Engineer: The target is the KEOPS complex Pcc1-like subunit from Ignisphaera aggregans: MNVVNTLSNKADLVLNLSGDECNMTEIIYNSIFAEVINPANVGKIITKITLDNCSIKIHVEADTISHLRAFLNSILYLINTSIGIIKIGKEFKQSQTQK

The starting nanobody is: QVQLVESGGGLVQAGGSLRLSCAASGFTLSGGDVHWYRQAPGKEREWVAAILADRNLTHYADSVKGRFTISRDNAKNTVYLQMNSLKPEDTAVYYCNVLELTSSGRIEEYWGQGTQVTVSA

Folding the sequences together gives this model.
């Protein structure tokens, strides 16, 4: 008997790190992978993450909108933290942040 | 129509090895992300390893890195988990999980029934 997916709340998160920041993509991907696949949240969350050139794509489906929102906030926090750590030893290029 | 069958579990002494298999029917494993999870009595299910459809990228939990190896055999439509240097704390029921992204943009999830691994001191 096949189990039918009944999760109704979904989102796609896409991170594009174009230009000079493209070399950060794999580092960020590896740093967040475990948290994406095995989130600490209670409830049913199914995730799929892909790495393609300078892009990370995360598909998430959750049993409730509250769990979906909590997952997305947690992952965005981790992504922003990872980017910030990589850039601490480097000067921010203001022209890159406008793209 | 879709079926996942785990096999290869058993009783083994600490320091030993086992190879688990996850064989699929009704769909092609090469198109899906395949995960292994385990659950010991009285504990929550724990993620162990993954092999992704994307370039067969592999990932491991810290507790098994260097000891376990996940691999895919497309000709047999099967994913393997080679478990070396087994420890008593690896004792658990091991589950195969497959995630596929459908053309409708939804993830389909499939689970096997599990295979018992018991590691004695």
């Amino acid at each position: 008997m096949n189990v039918v997916n009944t999760l109704s709340n979904k989102a796609d998160l896409v991170l594009n790190l174009s230009g000079d920041e493209c070399n950060m993509t794999e580092i960020i991907y590896n740093s967040i992978f475990a948290e994406v696949i095995n989130p600490a949240n209670v409830g049913k969350i199914i995730t799929k993450i892909t790495l393609d050139n300078c892009s990370i794509k995360i598909h998430v489906e959750a049993d409730t909108i509250s769990h979906l929102r909590a997952f997305l906030n947690s992952i965005l926090y981790l992504i922003n933290t990872s980017i910030g750590i990589i850039k601490i030893g480097k000067e921010f290029k203001q022209s890159q942040t406008q793209k | 129509q879709v079926q996942l069958v785990e096999s290869g579990g058993g009783l083994v002494q600490a320091g030993g090895s086992l190879r688990l298999s996850c064989a699929a029917s009704g769909f092609t494993l090469s198109g899906g992300d395949v995960h292994w999870y385990r659950q010991a009595p009285g504990k929550e299910r724990e993620w162990v390893a993954a092999i992704l459809a994307d370039r067969n990228l592999t990932h491991y939990a810290d507790s098994v890195k260097g000891r376990f190896t996940i691999s895919r055999d497309n000709a047999k439509n099967t994913v393997y988990l080679q478990m070396n240097s087994l420890k008593p704390e690896d004792t658990a029921v091991y589950y195969c999980n497959v995630l596929e992204l459908t053309s409708s943009g939804r993830i389909e999830e499939y689970w096997g029934q599990g295979t018992q691994v018991t590691v004695s001191a």

With each chain numbered sequentially, how does it sit?

Analyst: All structures and outcomes here are computed, not measured. The binder's CDR2 and framework W47 lie against a target helix carrying Y29, F33 and I37. CDR3 covers target strand residues I46, K48, H59 and E61, while D33 in CDR1 pairs with target K48.

Engineer: Take binder swaps D to G at position 33, L to R at 57 and G to S at 105. The originals touch target K48, Y29 and K10 respectively. Does this improve binding?

Analyst: No, predicted binding is far worse, with no reliable pose. Losing the D33 salt bridge may contribute.

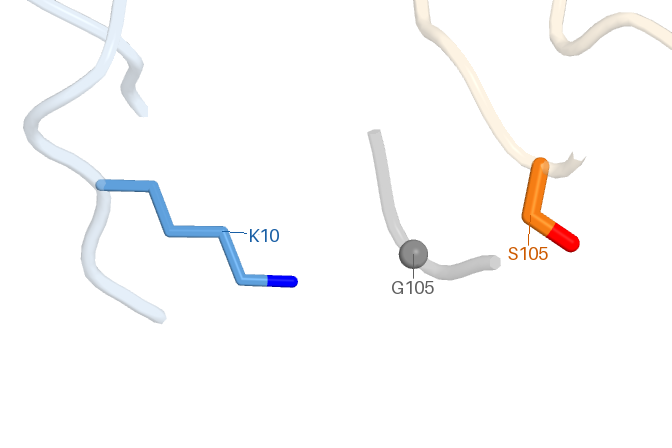
G to S at 105 on the earlier pose, with old side chains gray, new ones orange and target residues, here K10, blue. In every panel, a dashed line is a polar contact in that particular model; the text goes by what most predictions agree on, which may be fewer bonds.

Engineer: Judge R to F at position 55, R to H at 106 and E to F at 109. The arginines hydrogen-bond to the target backbone, R106 also pairs with target E61, and E109 touches target I46. Does binding drop?

Analyst: Yes, it is predicted to drop sharply. The pose is uncertain, so blaming lost polar contacts is only an inference.

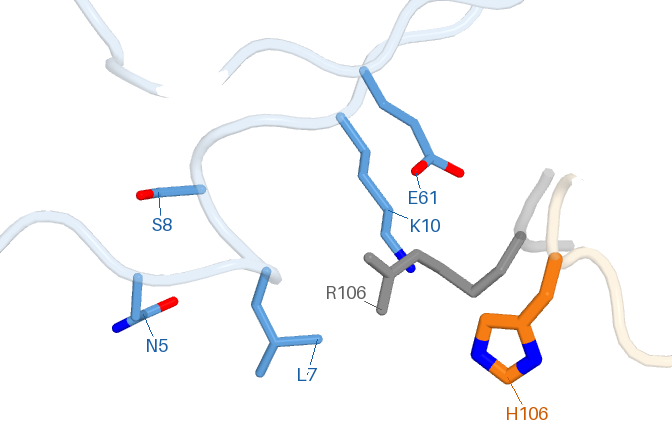
R to H at 106, near target L7 and E61.

Engineer: Suppose D to A at position 54 accompanies R to F at 55. D54 grazes target L51, whose backbone bonds to binder R55. What happens?

Analyst: Binding would probably weaken greatly, and no dependable pose emerges. Both variants with F55 fare badly, but neither isolates it.

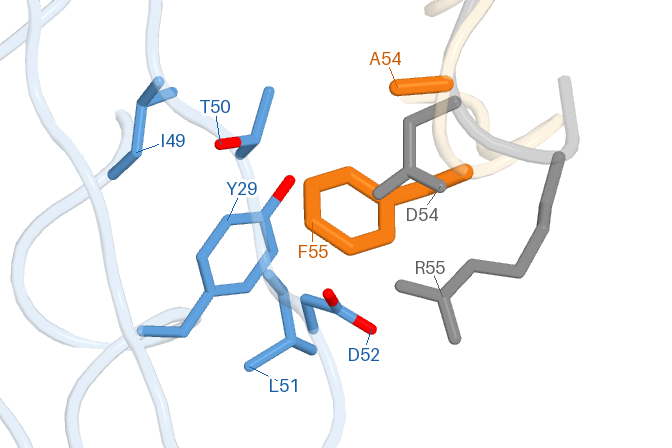
D to A at 54 and R to F at 55 on the earlier pose, near target Y29 and L51.

Engineer: Do L to E at position 52 and L to G at 101 favour binding? L52 rests on target F33, L101 on target K48 and H59.

Analyst: They strongly disfavour it in the prediction, leaving placement unresolved. Burying a charge against an aromatic ring could be costly.

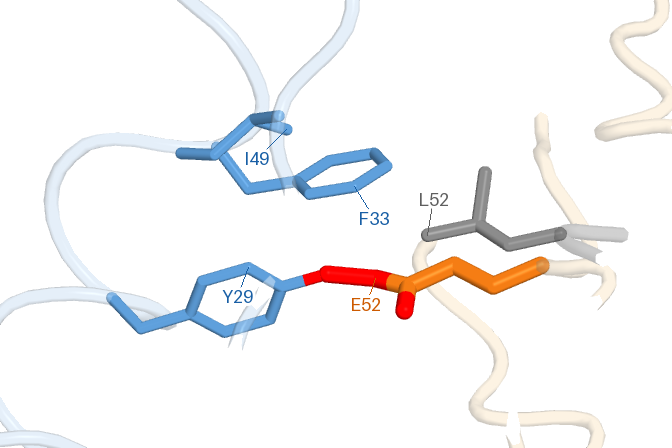
L to E at 52, near target F33.

Engineer: Would A to I at position 50 with L to Y at 57 make a stronger or weaker candidate? A50 brushes target F33, and L57 meets target Y29.

Analyst: Much weaker, it seems, with no convincing modelled pose. Larger side chains may crowd the helix.

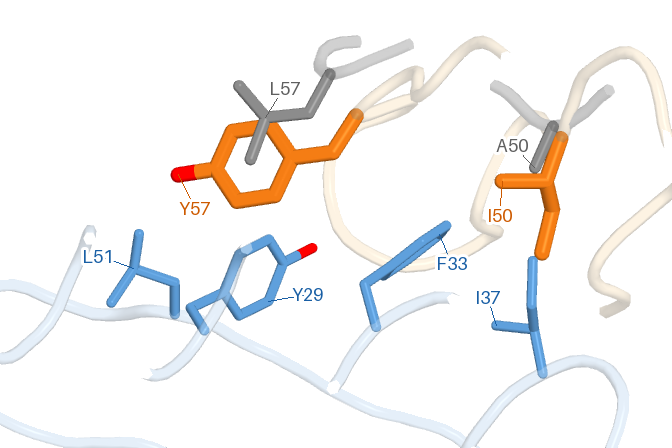
A to I at 50 and L to Y at 57, near target Y29 and F33.

Engineer: Any benefit from D to S at position 54 with L to R at 99? D54 skims target L51, and L99 lies against target I46.

Analyst: Yes, a predicted benefit, and both enter the running best. S54 stays peripheral, while R99 hydrogen-bonds to the backbone of target T47. Arginine's reach to that strand may explain the gain, though the swaps come together.

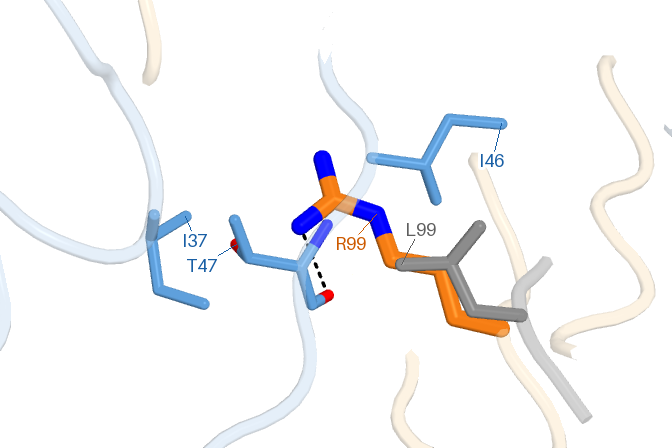
L to R at 99, near target I46 and T47.

Engineer: Do L to H at position 101 and I to V at 107 improve binding? L101 touches target K48 and H59; I107 spans target I46, T47, H59 and E61.

Analyst: No, they are predicted to be roughly neutral and aren't kept. H101 retains both partners, and V107 still covers the strands, suggesting that a slightly smaller branched residue suffices.

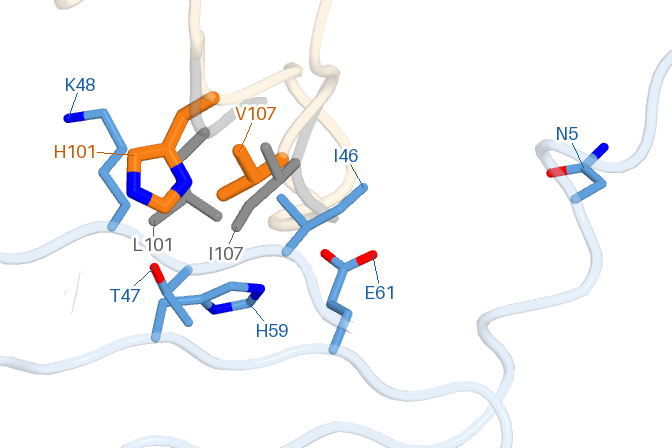
L to H at 101 and I to V at 107, near target I46, K48 and H59.

Engineer: Judge S to D at position 54, beside target L51, with L to E at 101, where leucine meets target K48 and H59. Does binding drop?

Analyst: No, predicted binding holds steady, and the running best stands. E101 has no lasting contact, so leucine's packing seems dispensable here. Tolerating D54 again hints that R99 drives the earlier gain.

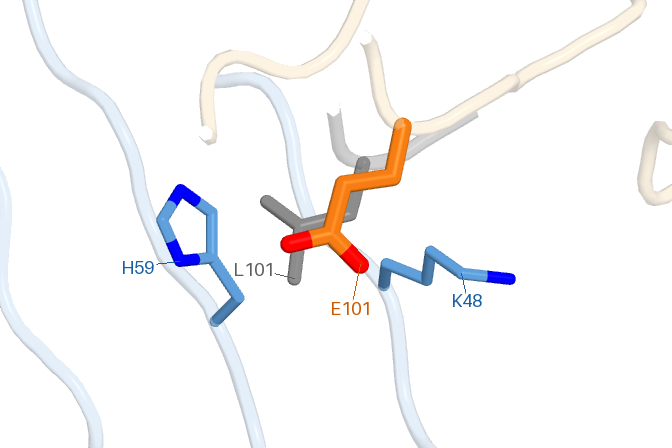
L to E at 101, near target K48 and H59.

Engineer: Suppose we introduce L to W at position 57 and H to Y at 59. Both originals touch target Y29; the histidine hydrogen-bonds to it and also meets target F33. What happens?

Analyst: Binding would probably weaken. W57 moves to target E26 and L51, and Y59 bonds to target N30. These bulkier rings may not repay the lost histidine contacts.

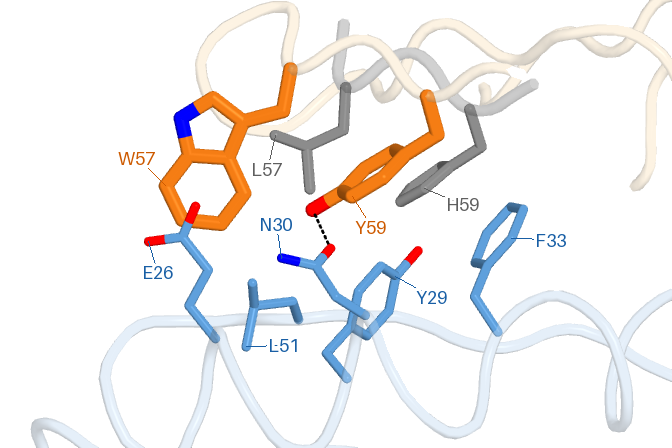
L to W at 57 and H to Y at 59, near target E26, Y29 and N30.

Engineer: Do R to H at position 99 and G to Y at 105 favour binding? R99 bonds to target T47, and G105's backbone to target K10 and H59.

Analyst: They disfavour predicted binding. H99 keeps its bond; Y105 leans on target D12 and H59 but stops hydrogen-bonding to the latter. Binder A50 also loses its packing against target F33. Those losses might outweigh the added contact.

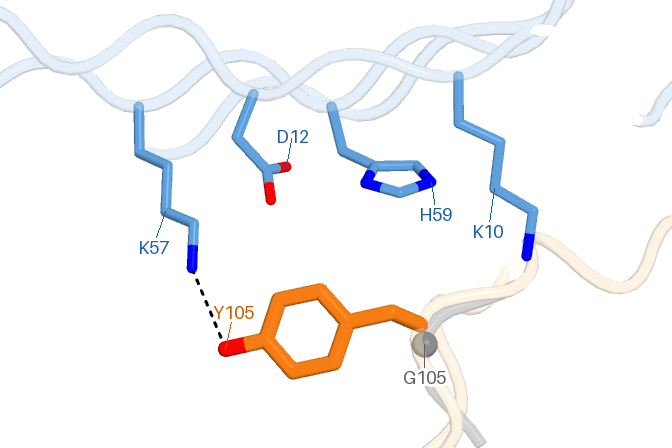
G to Y at 105, near target K10, D12 and H59.

Engineer: Consider H to V at position 35, S to L at 54 and R to W at 99. The originals touch target I37, L51 (faintly) and T47 respectively. Stronger or weaker?

Analyst: Far weaker, the prediction suggests, without a trustworthy pose. Trading three polar residues for hydrophobic ones may sacrifice hydrogen bonding and fit.

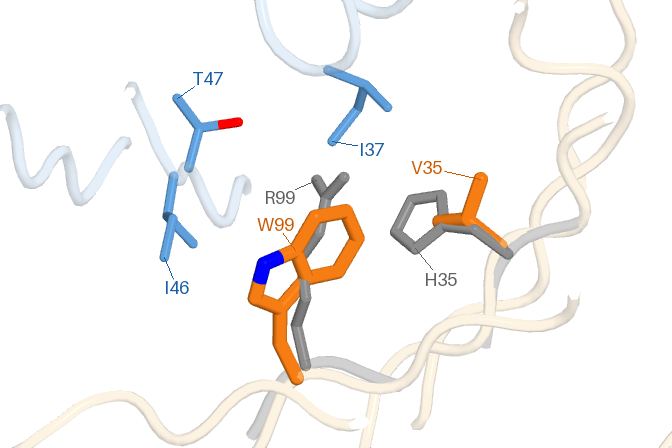
H to V at 35 and R to W at 99 on the earlier pose, near target I37 and T47.

Engineer: Any benefit from D to S at position 33 with S to A at 54? D33 pairs with target K48, and S54 grazes target L51.

Analyst: None. It's a large predicted liability, with no settled pose. Both variants lacking D33 fare badly, which implicates its salt bridge without isolating it.

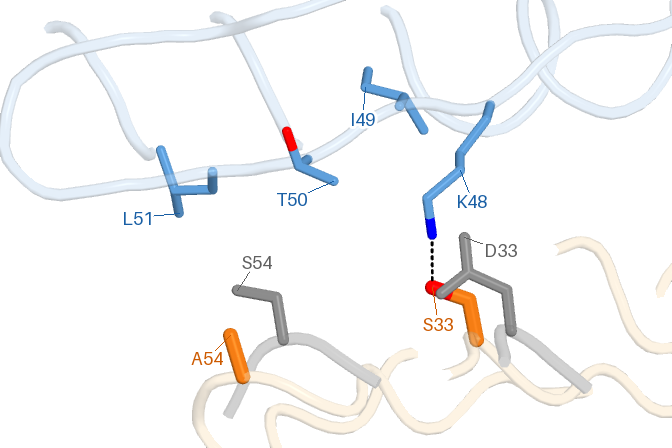
D to S at 33 and S to A at 54, near target K48 and L51.

Engineer: Do G to L at position 31 and R to Y at 106 improve binding? G31 has no stable partner; R106 bonds to target L7 and E61.

Analyst: No, the computed effect is roughly neutral, so neither stays. L31 remains unengaged, while Y106 lies against target K10 and E61. Ring packing may compensate for the lost salt bridge.

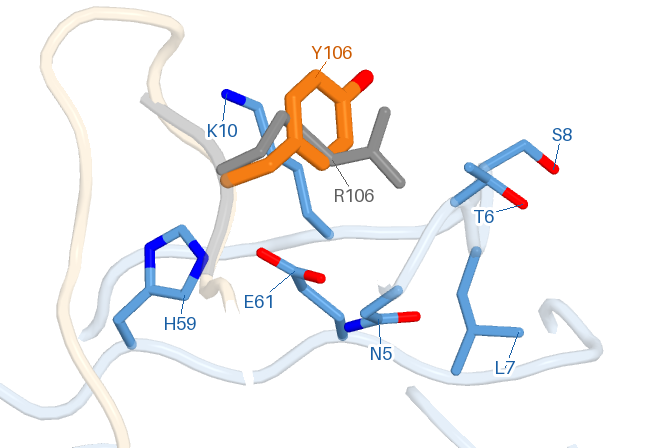
R to Y at 106, near target K10 and E61.

Engineer: Judge L to V at position 52, H to V at 59 and R to W at 99. The first two originals cover target F33, and histidine and arginine bond to target Y29 and T47 respectively. Does binding drop?

Analyst: Yes, steeply in the prediction, with no clear placement. Valine cannot supply histidine's hydrogen bond, and W99 is again a suspect.

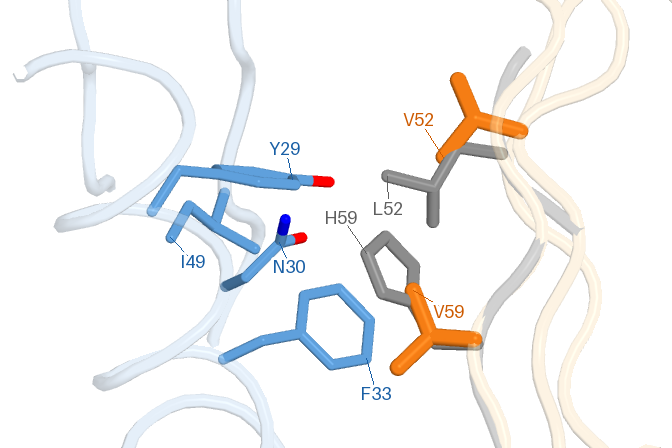
L to V at 52 and H to V at 59 on the earlier pose, near target Y29 and F33.

Engineer: Suppose we make L to K at position 57, L to T at 101 and G to D at 105. L57 touches target Y29, L101 target K48 and H59, and G105 target K10 and H59. What happens?

Analyst: Binding would likely improve, and all three join the running best. K57 and T101 make only glancing contacts. D105 forms a salt bridge with target K10, plausibly helping despite the like charge of nearby target D12.

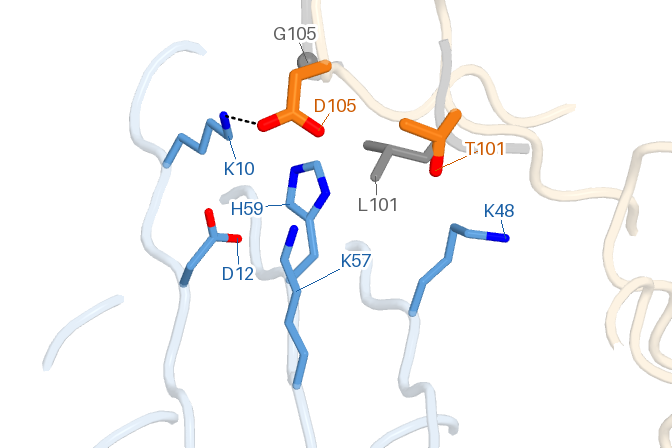
G to D at 105 and L to T at 101, near target K10, D12 and K48.

Engineer: Do L to Y at position 52 and E to A at 109 favour binding? The originals rest on target F33 and I46 respectively.

Analyst: They neither help nor hurt predicted binding, and aren't kept. Y52 still meets target F33 and bonds to target I49's backbone, while A109 leaves target I46. Gain and loss may cancel.

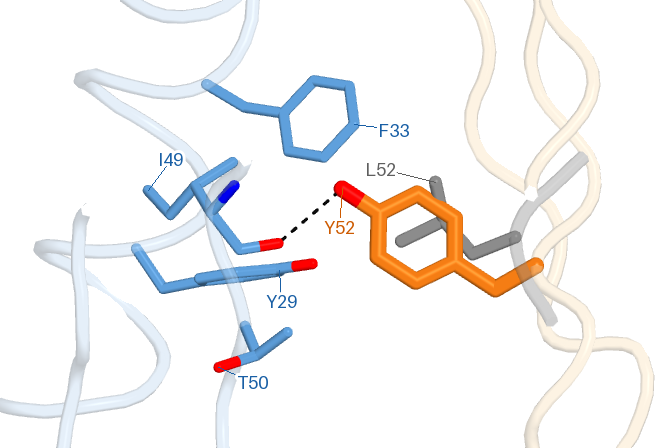
L to Y at 52, near target F33 and I49.

Engineer: Would L to A at position 52 with T to L at 101 be stronger or weaker? L52 meets target F33, and T101 brushes target K48.

Analyst: Stronger, by the prediction, making this the running best. A52 still touches target F33, and L101 regains target K48 and H59. The pose shifts, bringing binder G31 and D33 against target K48 as binder W47 leaves target F33. Alanine may make room for that movement, though neither swap is isolated.

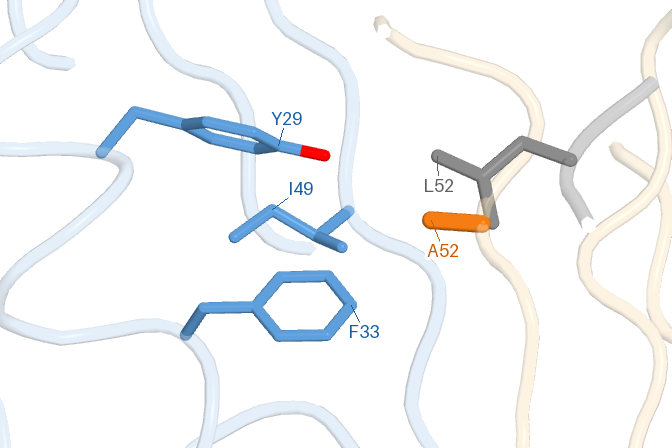
L to A at 52, near target Y29 and F33.

Engineer: Any benefit from L to F at position 101 with I to A at 107? Both originals touch target K48 and H59, and I107 also covers target I46, T47 and E61.

Analyst: None. It's a severe predicted liability. F101 keeps its partners, but A107 retains only target E61, and the pose shifts, costing binder D33 some contacts. Alanine is probably too small to span the strands.

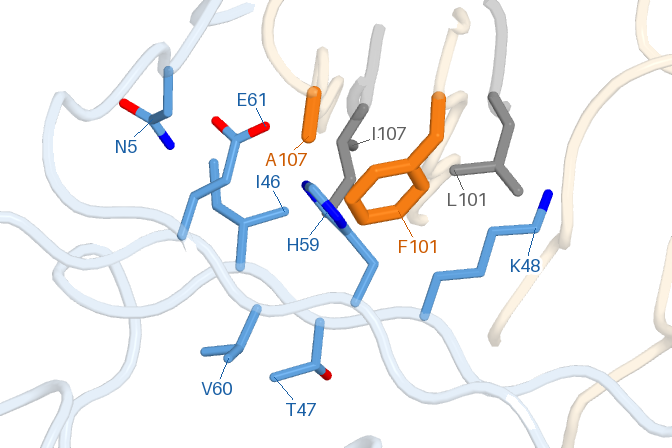
L to F at 101 and I to A at 107, near target I46, K48 and E61.

Engineer: Which design is best overall?

Analyst: The one carrying A52, S54, K57, R99 and D105, with a confidently modelled interface and far better predicted binding than the start: QVQLVESGGGLVQAGGSLRLSCAASGFTLSGGDVHWYRQAPGKEREWVAAIAASRNKTHYADSVKGRFTISRDNAKNTVYLQMNSLKPEDTAVYYCNVRELTSSDRIEEYWGQGTQVTVSA

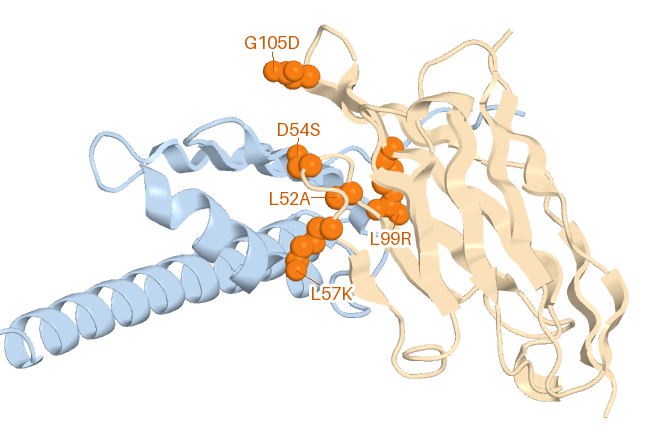
The final complex, target pale blue and binder pale orange, with changed side chains as orange spheres.

Engineer: What does this target want from a binder?

Analyst: On the strands, the predictions favour a branched hydrophobic residue at binder position 107 and acidic D33 facing target K48. Along the helix, they favour binder H35 and H59 near target I37, small A50 and A52, and R55, which ends up paired with target E26. Binder R99 and D105 arrive with gains, though their new polar bonds don't persist in the final pose. Positions 101 and 106 appear more forgiving.

The predictions argue against removing D33, shrinking 107 to alanine, putting an acid at 52, or placing bulky aromatics at 55, 57 or 99, though each warning rests on combined swaps.